Variants of a minibinder against RNA pyrophosphohydrolase

The target is RNA pyrophosphohydrolase: MPDLPYRRNVGAALFNADGRVLVARRADVARDAWQLPQGGLDEGEDPRIAVLRELREEIGTDHAEIIGEVGEWLNYDLPPELLGKALRGRYRGQTQKWFALRFLGDDSEIRLDLDPHPEFNAWRWAELAELPEIVVAFRRPIYRRLAEEFARFAQGA

The starting binder: SEEEKDEKELEKIIKELEKYLKKVVESGIIDKDISDEIYEKVGKFFEKHKDSGFARKLFDRISELEDEFIKYKNEKVEYIFEVLYVIYLEHRGQ

Predicted structure:
Amino acid sequence: MPDLPYRRNVGAALFNADGRVLVARRADVARDAWQLPQGGLDEGEDPRIAVLRELREEIGTDHAEIIGEVGEWLNYDLPPELLGKALRGRYRGQTQKWFALRFLGDDSEIRLDLDPHPEFNAWRWAELAELPEIVVAFRRPIYRRLAEEFARFAQGA
Amino acid sequence: SEEEKDEKELEKIIKELEKYLKKVVESGIIDKDISDEIYEKVGKFFEKHKDSGFARKLFDRISELEDEFIKYKNEKVEYIFEVLYVIYLEHRGQ
Repeated sequence: MPDLPYRRNVGAALFNADGRVLVARRADVARDAWQLPQGGLDEGEDPRIAVLRELREEIGTDHAEIIGEVGEWLNYDLPPELLGKALRGRYRGQTQKWFALRFLGDDSEIRLDLDPHPEFNAWRWAELAELPEIVVAFRRPIYRRLAEEFARFAQGA
Repeated sequence: SEEEKDEKELEKIIKELEKYLKKVVESGIIDKDISDEIYEKVGKFFEKHKDSGFARKLFDRISELEDEFIKYKNEKVEYIFEVLYVIYLEHRGQ
């Protein structure tokens, strides 16, 4: 049985000056599904470049600087029931590189409506420690790790 | 009409899922054969209707069922909903 690869992703914990982190609500589900910005890497793409590209694509701005990262790639395995299924059967899950960034812009620079098919329909600043409680269950283990790893950035200036 | 047929198919999936979830609450056991059949039906429905809004409608109904079952605090039921959400997100290219 061949081993399926992980799909490579990057994710952004974008902190404002008060030490809060940007969360965004998915536009494609009825219920509140909050998450951090994230997206796939292009082949050969440097993750540090990709995370800024994802911010620009998803929230309309890349006016930010990287201030930290989780030292390892964090894995999300698909439920075993879904391995090899026709819908997305090419991957065993995602492997995600997470960065902490400092937002350098003004809140008015955050625009969800620049893409004709927006991924998100709302955003807000949230406490880092709240993230595991507001995200869907399958994201929760990684978000707990992020709350621990990035706690040092959650303090205001 | 085609919309009436699609609505009946959607409702059949939801009734089947609800019936199964009640059995899982009662027994505390996931029946893999029933679970896999439901996951397959949901995934096929999402693929069939990716351009018509019925995929979103089915998932909204699944979310309503999830809200109804929160009160049982059943880890097996929670896992089933997690798998269904992953199916939807994979359908959406996430």

Every structure and binding outcome here is a computed prediction, and nothing has been measured.

1. The starting design is the first baseline. Its Tyr79, in helix 4, rests against target Glu81 and hydrogen-bonds to it, while its Gly93, in the tail, grazes target Arg7. Are Y79W and G93Q together predicted to be beneficial, detrimental or neutral? Detrimental, so the baseline stays. The variant has no reliable modelled placement on the target. Tryptophan may fail to reproduce the tyrosine's hydrogen bond, or the tail may need glycine's flexibility.

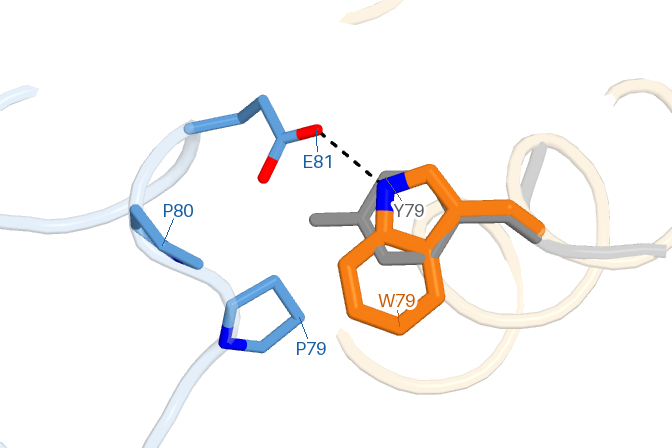
Y79W beside target Pro79, Pro80 and Glu81, with the old side chain in gray, the new one in orange and the target's residues in blue. Dashes in these pictures mark polar contacts in a single prediction; the text counts only contacts that most of the models share.

2. Binder Leu89, in helix 4, lies against target Arg26 and Phe138. After L89W, how well is the binder expected to bind? Probably about as well as before, and the edit is not kept. Tryptophan retains both partners and also reaches target Val29, Ala33 and Val136. The cost of fitting such a large ring may cancel the value of the added contact.

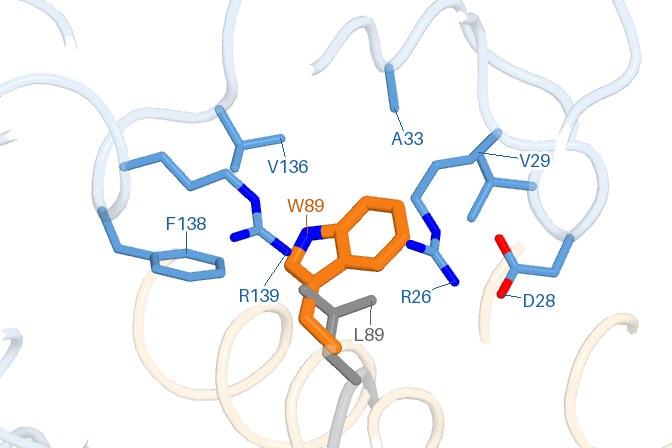
L89W among target Arg26, Val29, Ala33, Val136 and Phe138.

3. Binder Asp60, in helix 3, hydrogen-bonds to the backbone of target Ala30, and binder Glu90, in helix 4, touches target Leu78 and Arg88. Are D60L and E90L harmful or helpful to the modelled complex? Helpful, and this variant becomes the baseline. Leu60 covers target Val29 and Ala30, while binder Ser63 takes over the bond to the Ala30 backbone. Leu90 meets target Leu87 and Gln94, and its backbone hydrogen-bonds to target Arg7. Leucine probably suits these partly nonpolar patches better than carboxylates, which are costly to pull out of water, though neither edit can be credited alone.

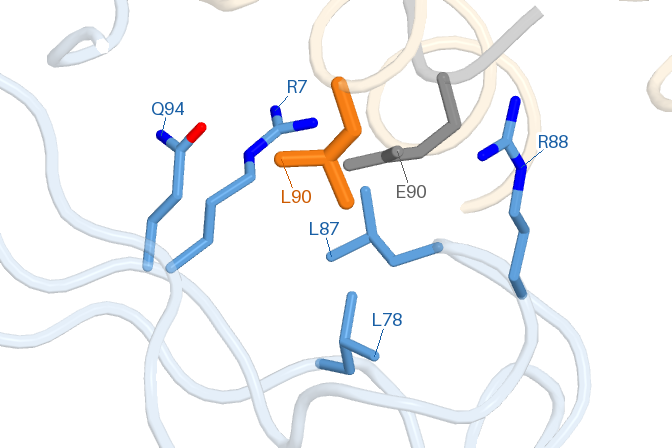
E90L with target Arg7, Leu78, Leu87, Arg88 and Gln94.

4. In the binder's helix 3, Leu60 and Ser63 both touch target Val29 and Ala30, with the serine bonded to the Ala30 backbone. What do L60D and S63F do to the predicted strength of the complex? They weaken it and are dropped. No dependable bound arrangement emerges. Aspartate puts a charge back on a nonpolar patch, and phenylalanine swaps a small hydrogen-bonding group for a bulky ring, so either could be responsible.

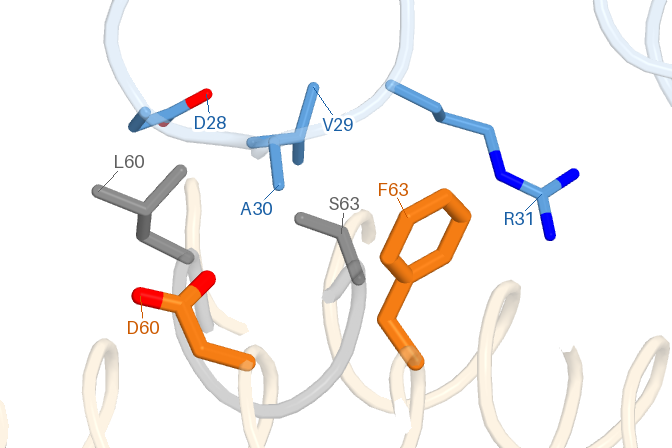
S63F and L60D beside target Asp28, Val29, Ala30 and Arg31.

5. Binder Glu66, in helix 3, forms a salt bridge with target Arg31. The binder's last residue, Gln94, hydrogen-bonds to target Arg26, Gln35, Gln38, Glu58 and the target's own Gln94. Is it true that E66Y with Q94N weakens predicted binding? True, and the baseline stands. Tyr66 still touches and hydrogen-bonds to target Arg31, but without the charge pairing. Asn94 keeps its backbone bond to target Gln94 and finds target Glu119, losing the other partners, probably because it is shorter. Both losses may contribute.

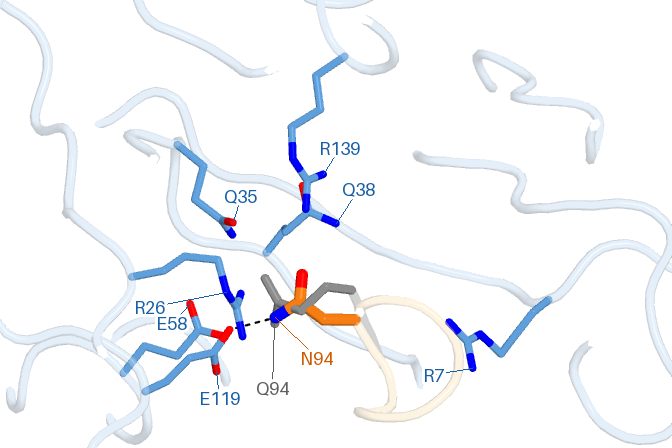
Q94N among target Arg26, Gln35, Gln38, Glu58 and Glu119.

6. Binder Glu47, in helix 2, makes a salt bridge with target Arg88, and binder Arg56, in helix 3, leans on target Asp28. Which label fits the computed effect of E47Y with R56A: beneficial, detrimental or neutral? Detrimental, so neither is kept. The binder's position becomes uncertain. Each edit removes a charge facing an opposite charge on the target, which is a plausible cause.

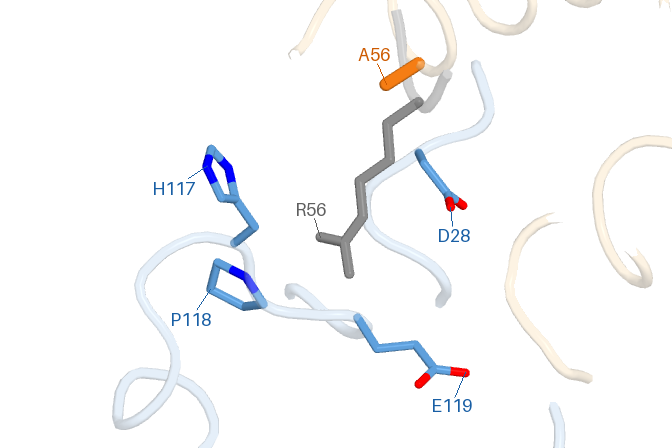
R56A near target Asp28, His117, Pro118 and Glu119.

7. Binder Phe59 and Leu60, neighbors in helix 3, both contact target Val29, and the leucine also reaches target Ala30. After F59H and L60I, how well is the binder predicted to bind? Probably less well than the baseline, which stays. There is no trustworthy model of the new contacts. Histidine may be too polar beside the valine, or isoleucine, which branches close to the backbone, may fit the helix less well.

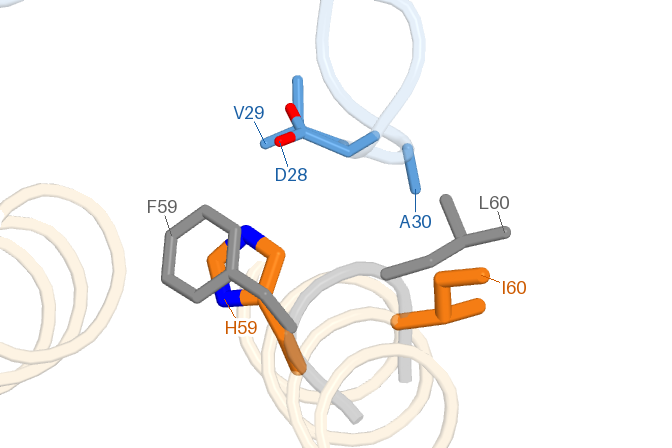
L60I and F59H beside target Asp28, Val29 and Ala30.

8. Binder Ser63 sits against target Val29 and Ala30 and hydrogen-bonds to the latter's backbone. Is S63I alone harmful or helpful to the predicted complex? Very harmful, and it is discarded. The variant cannot be placed on the target with confidence. Like phenylalanine earlier, isoleucine adds bulk and lacks a hydroxyl, which suggests that this close approach to the target loop needs a small, polar side chain.

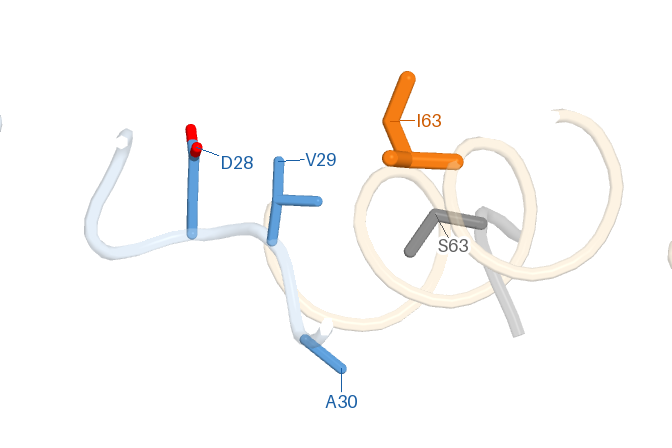
S63I beside target Asp28, Val29 and Ala30.

9. Binder Leu60 covers target Val29 and Ala30, while binder Glu66 pairs with target Arg31. What do L60K and E66Q do to the computed strength of the complex? Nothing notable, so the baseline is unchanged. Lys60 only brushes target Asp28 and Ala30, and Gln66 has no lasting contact. Binder Asp67 picks up the salt bridge to target Arg31, which may compensate. The result also hints that leucine at position 60 is not essential.

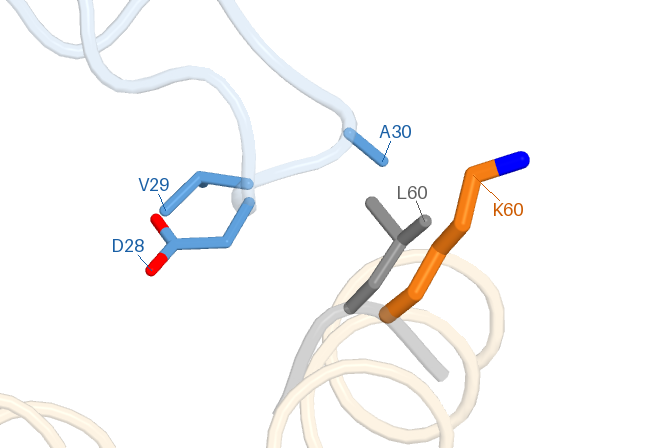
L60K beside target Asp28, Val29 and Ala30.

10. Binder Leu89 is flanked by Ile87, in helix 4, which touches target Leu82, and by Gly93, in the tail, whose backbone hydrogen-bonds to target Asn9. Is it true that I87L with G93Y gives a weaker predicted binder? True, and the pair is set aside. Binder Leu87 touches target Leu82 and Ala86, while Tyr93 hydrogen-bonds to target Arg26, Gln35, Glu119 and, through its backbone, Arg7. However, binder Arg92 loses its salt bridge to target Glu119, and binder Ser63 its bond to target Ala30. The large ring may win its contacts by displacing better ones.

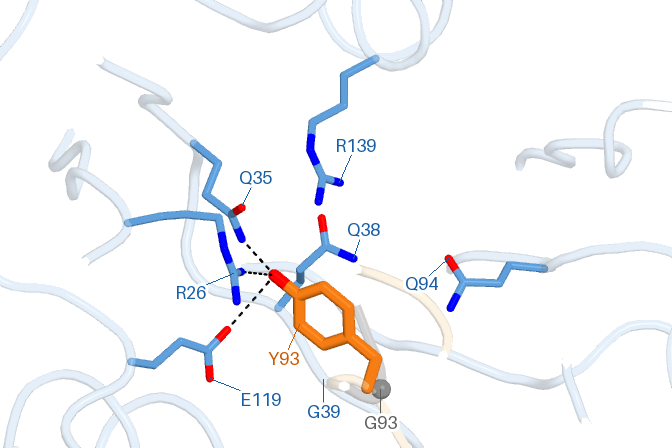
G93Y among target Arg26, Gln35, Gln38, Gly39 and Glu119.

11. Binder Leu89 still rests on target Arg26 and Phe138. Is L89F predicted to be beneficial, detrimental or neutral? Strongly beneficial, and it joins the baseline. Phe89 has the same partners, while nearby binder Tyr85 trades a hydrogen bond to target Arg31 for contact with target Val29. These contacts alone do not explain so large a gain. A flat ring may fit against the arginine and phenylalanine better than leucine does, without tryptophan's extra bulk.

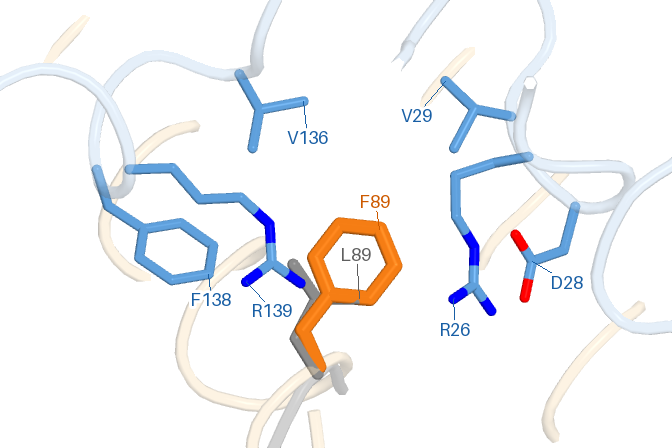
L89F among target Arg26, Val29, Val136 and Phe138.

12. Binder Val86, in helix 4, nestles among target Tyr76, Pro79, Leu82 and Phe138. After V86E, how well is the binder expected to bind? Probably far less well, so valine stays. Glu86 hydrogen-bonds to target Tyr76 and forms a salt bridge with target Arg139. It still touches target Phe138, but binder Tyr85 and Phe89 both lose that ring. The polar bonds apparently cannot repay burying a charge and disturbing the hydrophobic cluster.

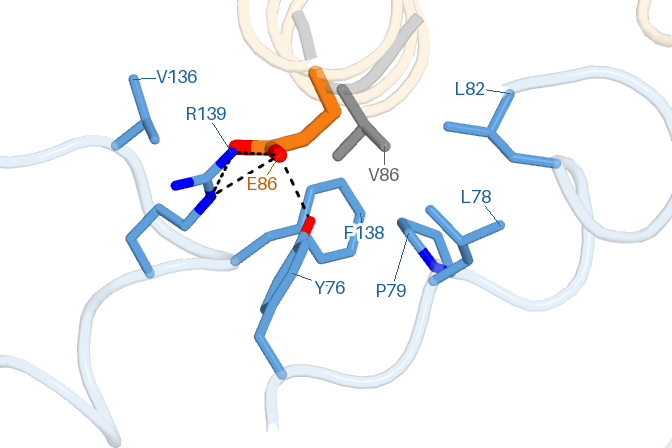
V86E among target Tyr76, Pro79, Leu82, Phe138 and Arg139.

13. Binder Glu66 holds its salt bridge to target Arg31. Is E66Y by itself harmful or helpful to the modelled complex? Harmful, and it is not adopted. Tyr66 finds no consistent partner, and binder Tyr85 slips off target Val29. Losing the charge pair is the likely cost, since here, unlike in the variant containing E66Q, no replacement salt bridge appears.

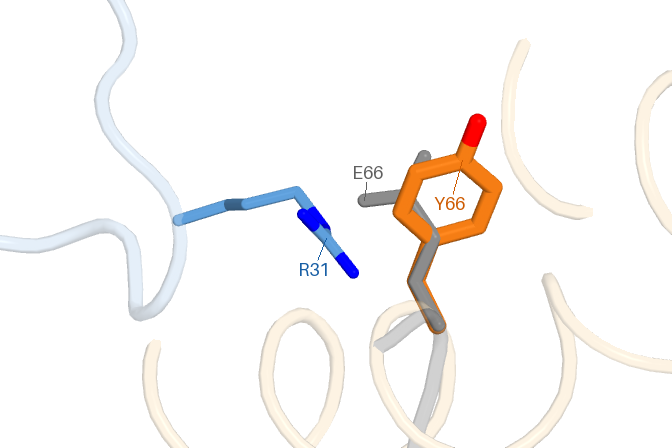
E66Y with target Arg31.

14. Binder Tyr39, in helix 2, lies against target Glu81. What does Y39K do to the predicted strength of the complex? It weakens it, so tyrosine remains. Lys39 forms a salt bridge with that glutamate, but binder Val83 loses target Pro79 and binder Gln94 loses its bond to target Glu58. A charge pair competing with water may be worth less here than the ring's broad surface.

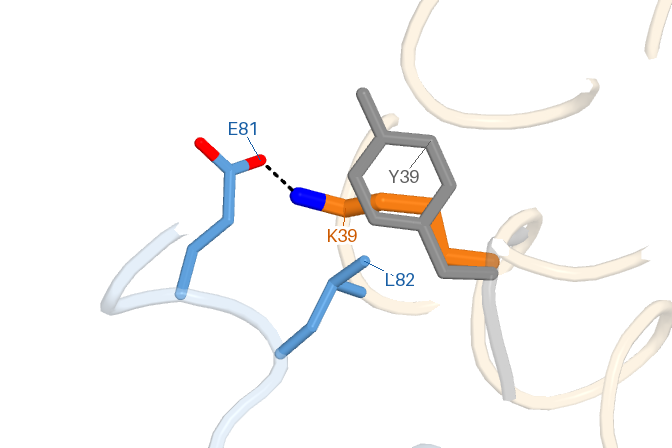
Y39K beside target Glu81 and Leu82.

15. Binder Gly43, in helix 2, has no persistent contact with the target, and binder Ile87 touches target Leu82. Is it true that G43D with I87L weakens predicted binding? False: it strengthens, and both edits enter the baseline. Asp43 meets target Ala86 and hydrogen-bonds to the backbone of target Leu87, while the binder's Leu87 stays on target Leu82. Binder Asp36 also gains a salt bridge to target Lys85, although binder Lys32 brings a like charge close. Better anchoring of helix 2 is a plausible reason, but neither edit is tested alone.

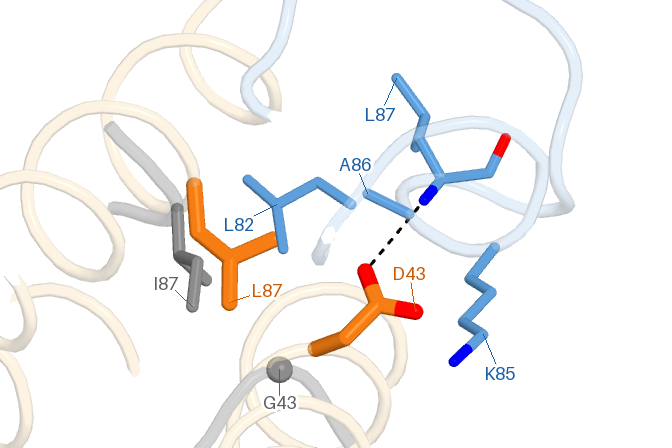
G43D and I87L with target Leu82, Lys85, Ala86 and Leu87.

16. Binder Tyr39 contacts target Glu81, and binder Glu82, in helix 4, contacts target Phe138. Is the expected effect of Y39M with E82L beneficial, detrimental or neutral? Detrimental, and the baseline holds. Met39 makes no stable contact, and the binder's Leu82 only skims target Tyr76 and Phe138. Losing the tyrosine ring may again matter, though the two effects cannot be separated.

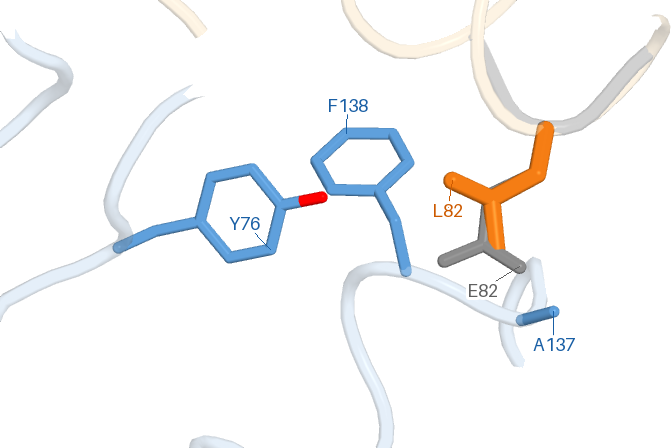
E82L near target Tyr76, Ala137 and Phe138.

The best design overall is variant 15, which carries G43D, D60L, I87L, L89F and E90L. It is predicted to bind far better than the start, and its interface is modelled with confidence.

Its sequence: SEEEKDEKELEKIIKELEKYLKKVVESGIIDKDISDEIYEKVDKFFEKHKDSGFARKLFLRISELEDEFIKYKNEKVEYIFEVLYVLYFLHRGQ

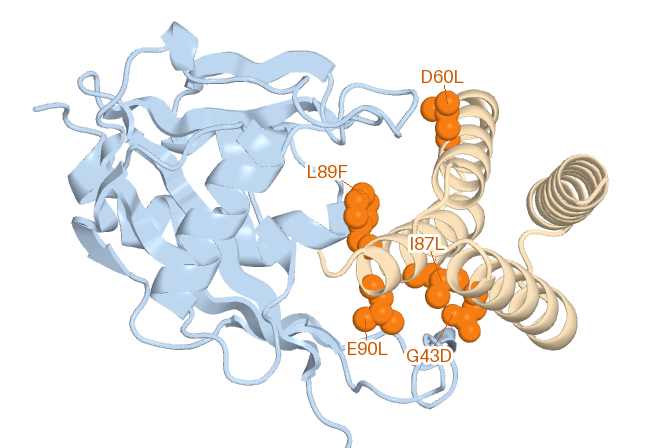
The whole final complex, with the target in pale blue, the binder in pale orange and the side chains that differ from the start as orange spheres.

What does this target want from a binder? The predictions favor a largely hydrophobic face on helix 4. The clearest preferences are a nonpolar residue such as valine at binder position 86, among target Tyr76, Pro79, Leu82 and Phe138, and phenylalanine at 89, against target Arg26 and Phe138. Around that core, they favor a small hydrogen-bonding serine at 63 for the target's Ala30 backbone, tyrosine at 39 beside target Glu81, and glutamate over tyrosine at 66, although its salt bridge is absent from the final model.

Support for other binder positions comes only from paired edits: aspartate at 43, leucines at 87 and 90, the charges of Glu47 and Arg56, phenylalanine at 59, and a tail ending in Gly93 and Gln94. Position 60 appears more tolerant. The predictions argue against a charge at 86, bulk at 63 and probably at 93, and giving up good packing just to gain a salt bridge.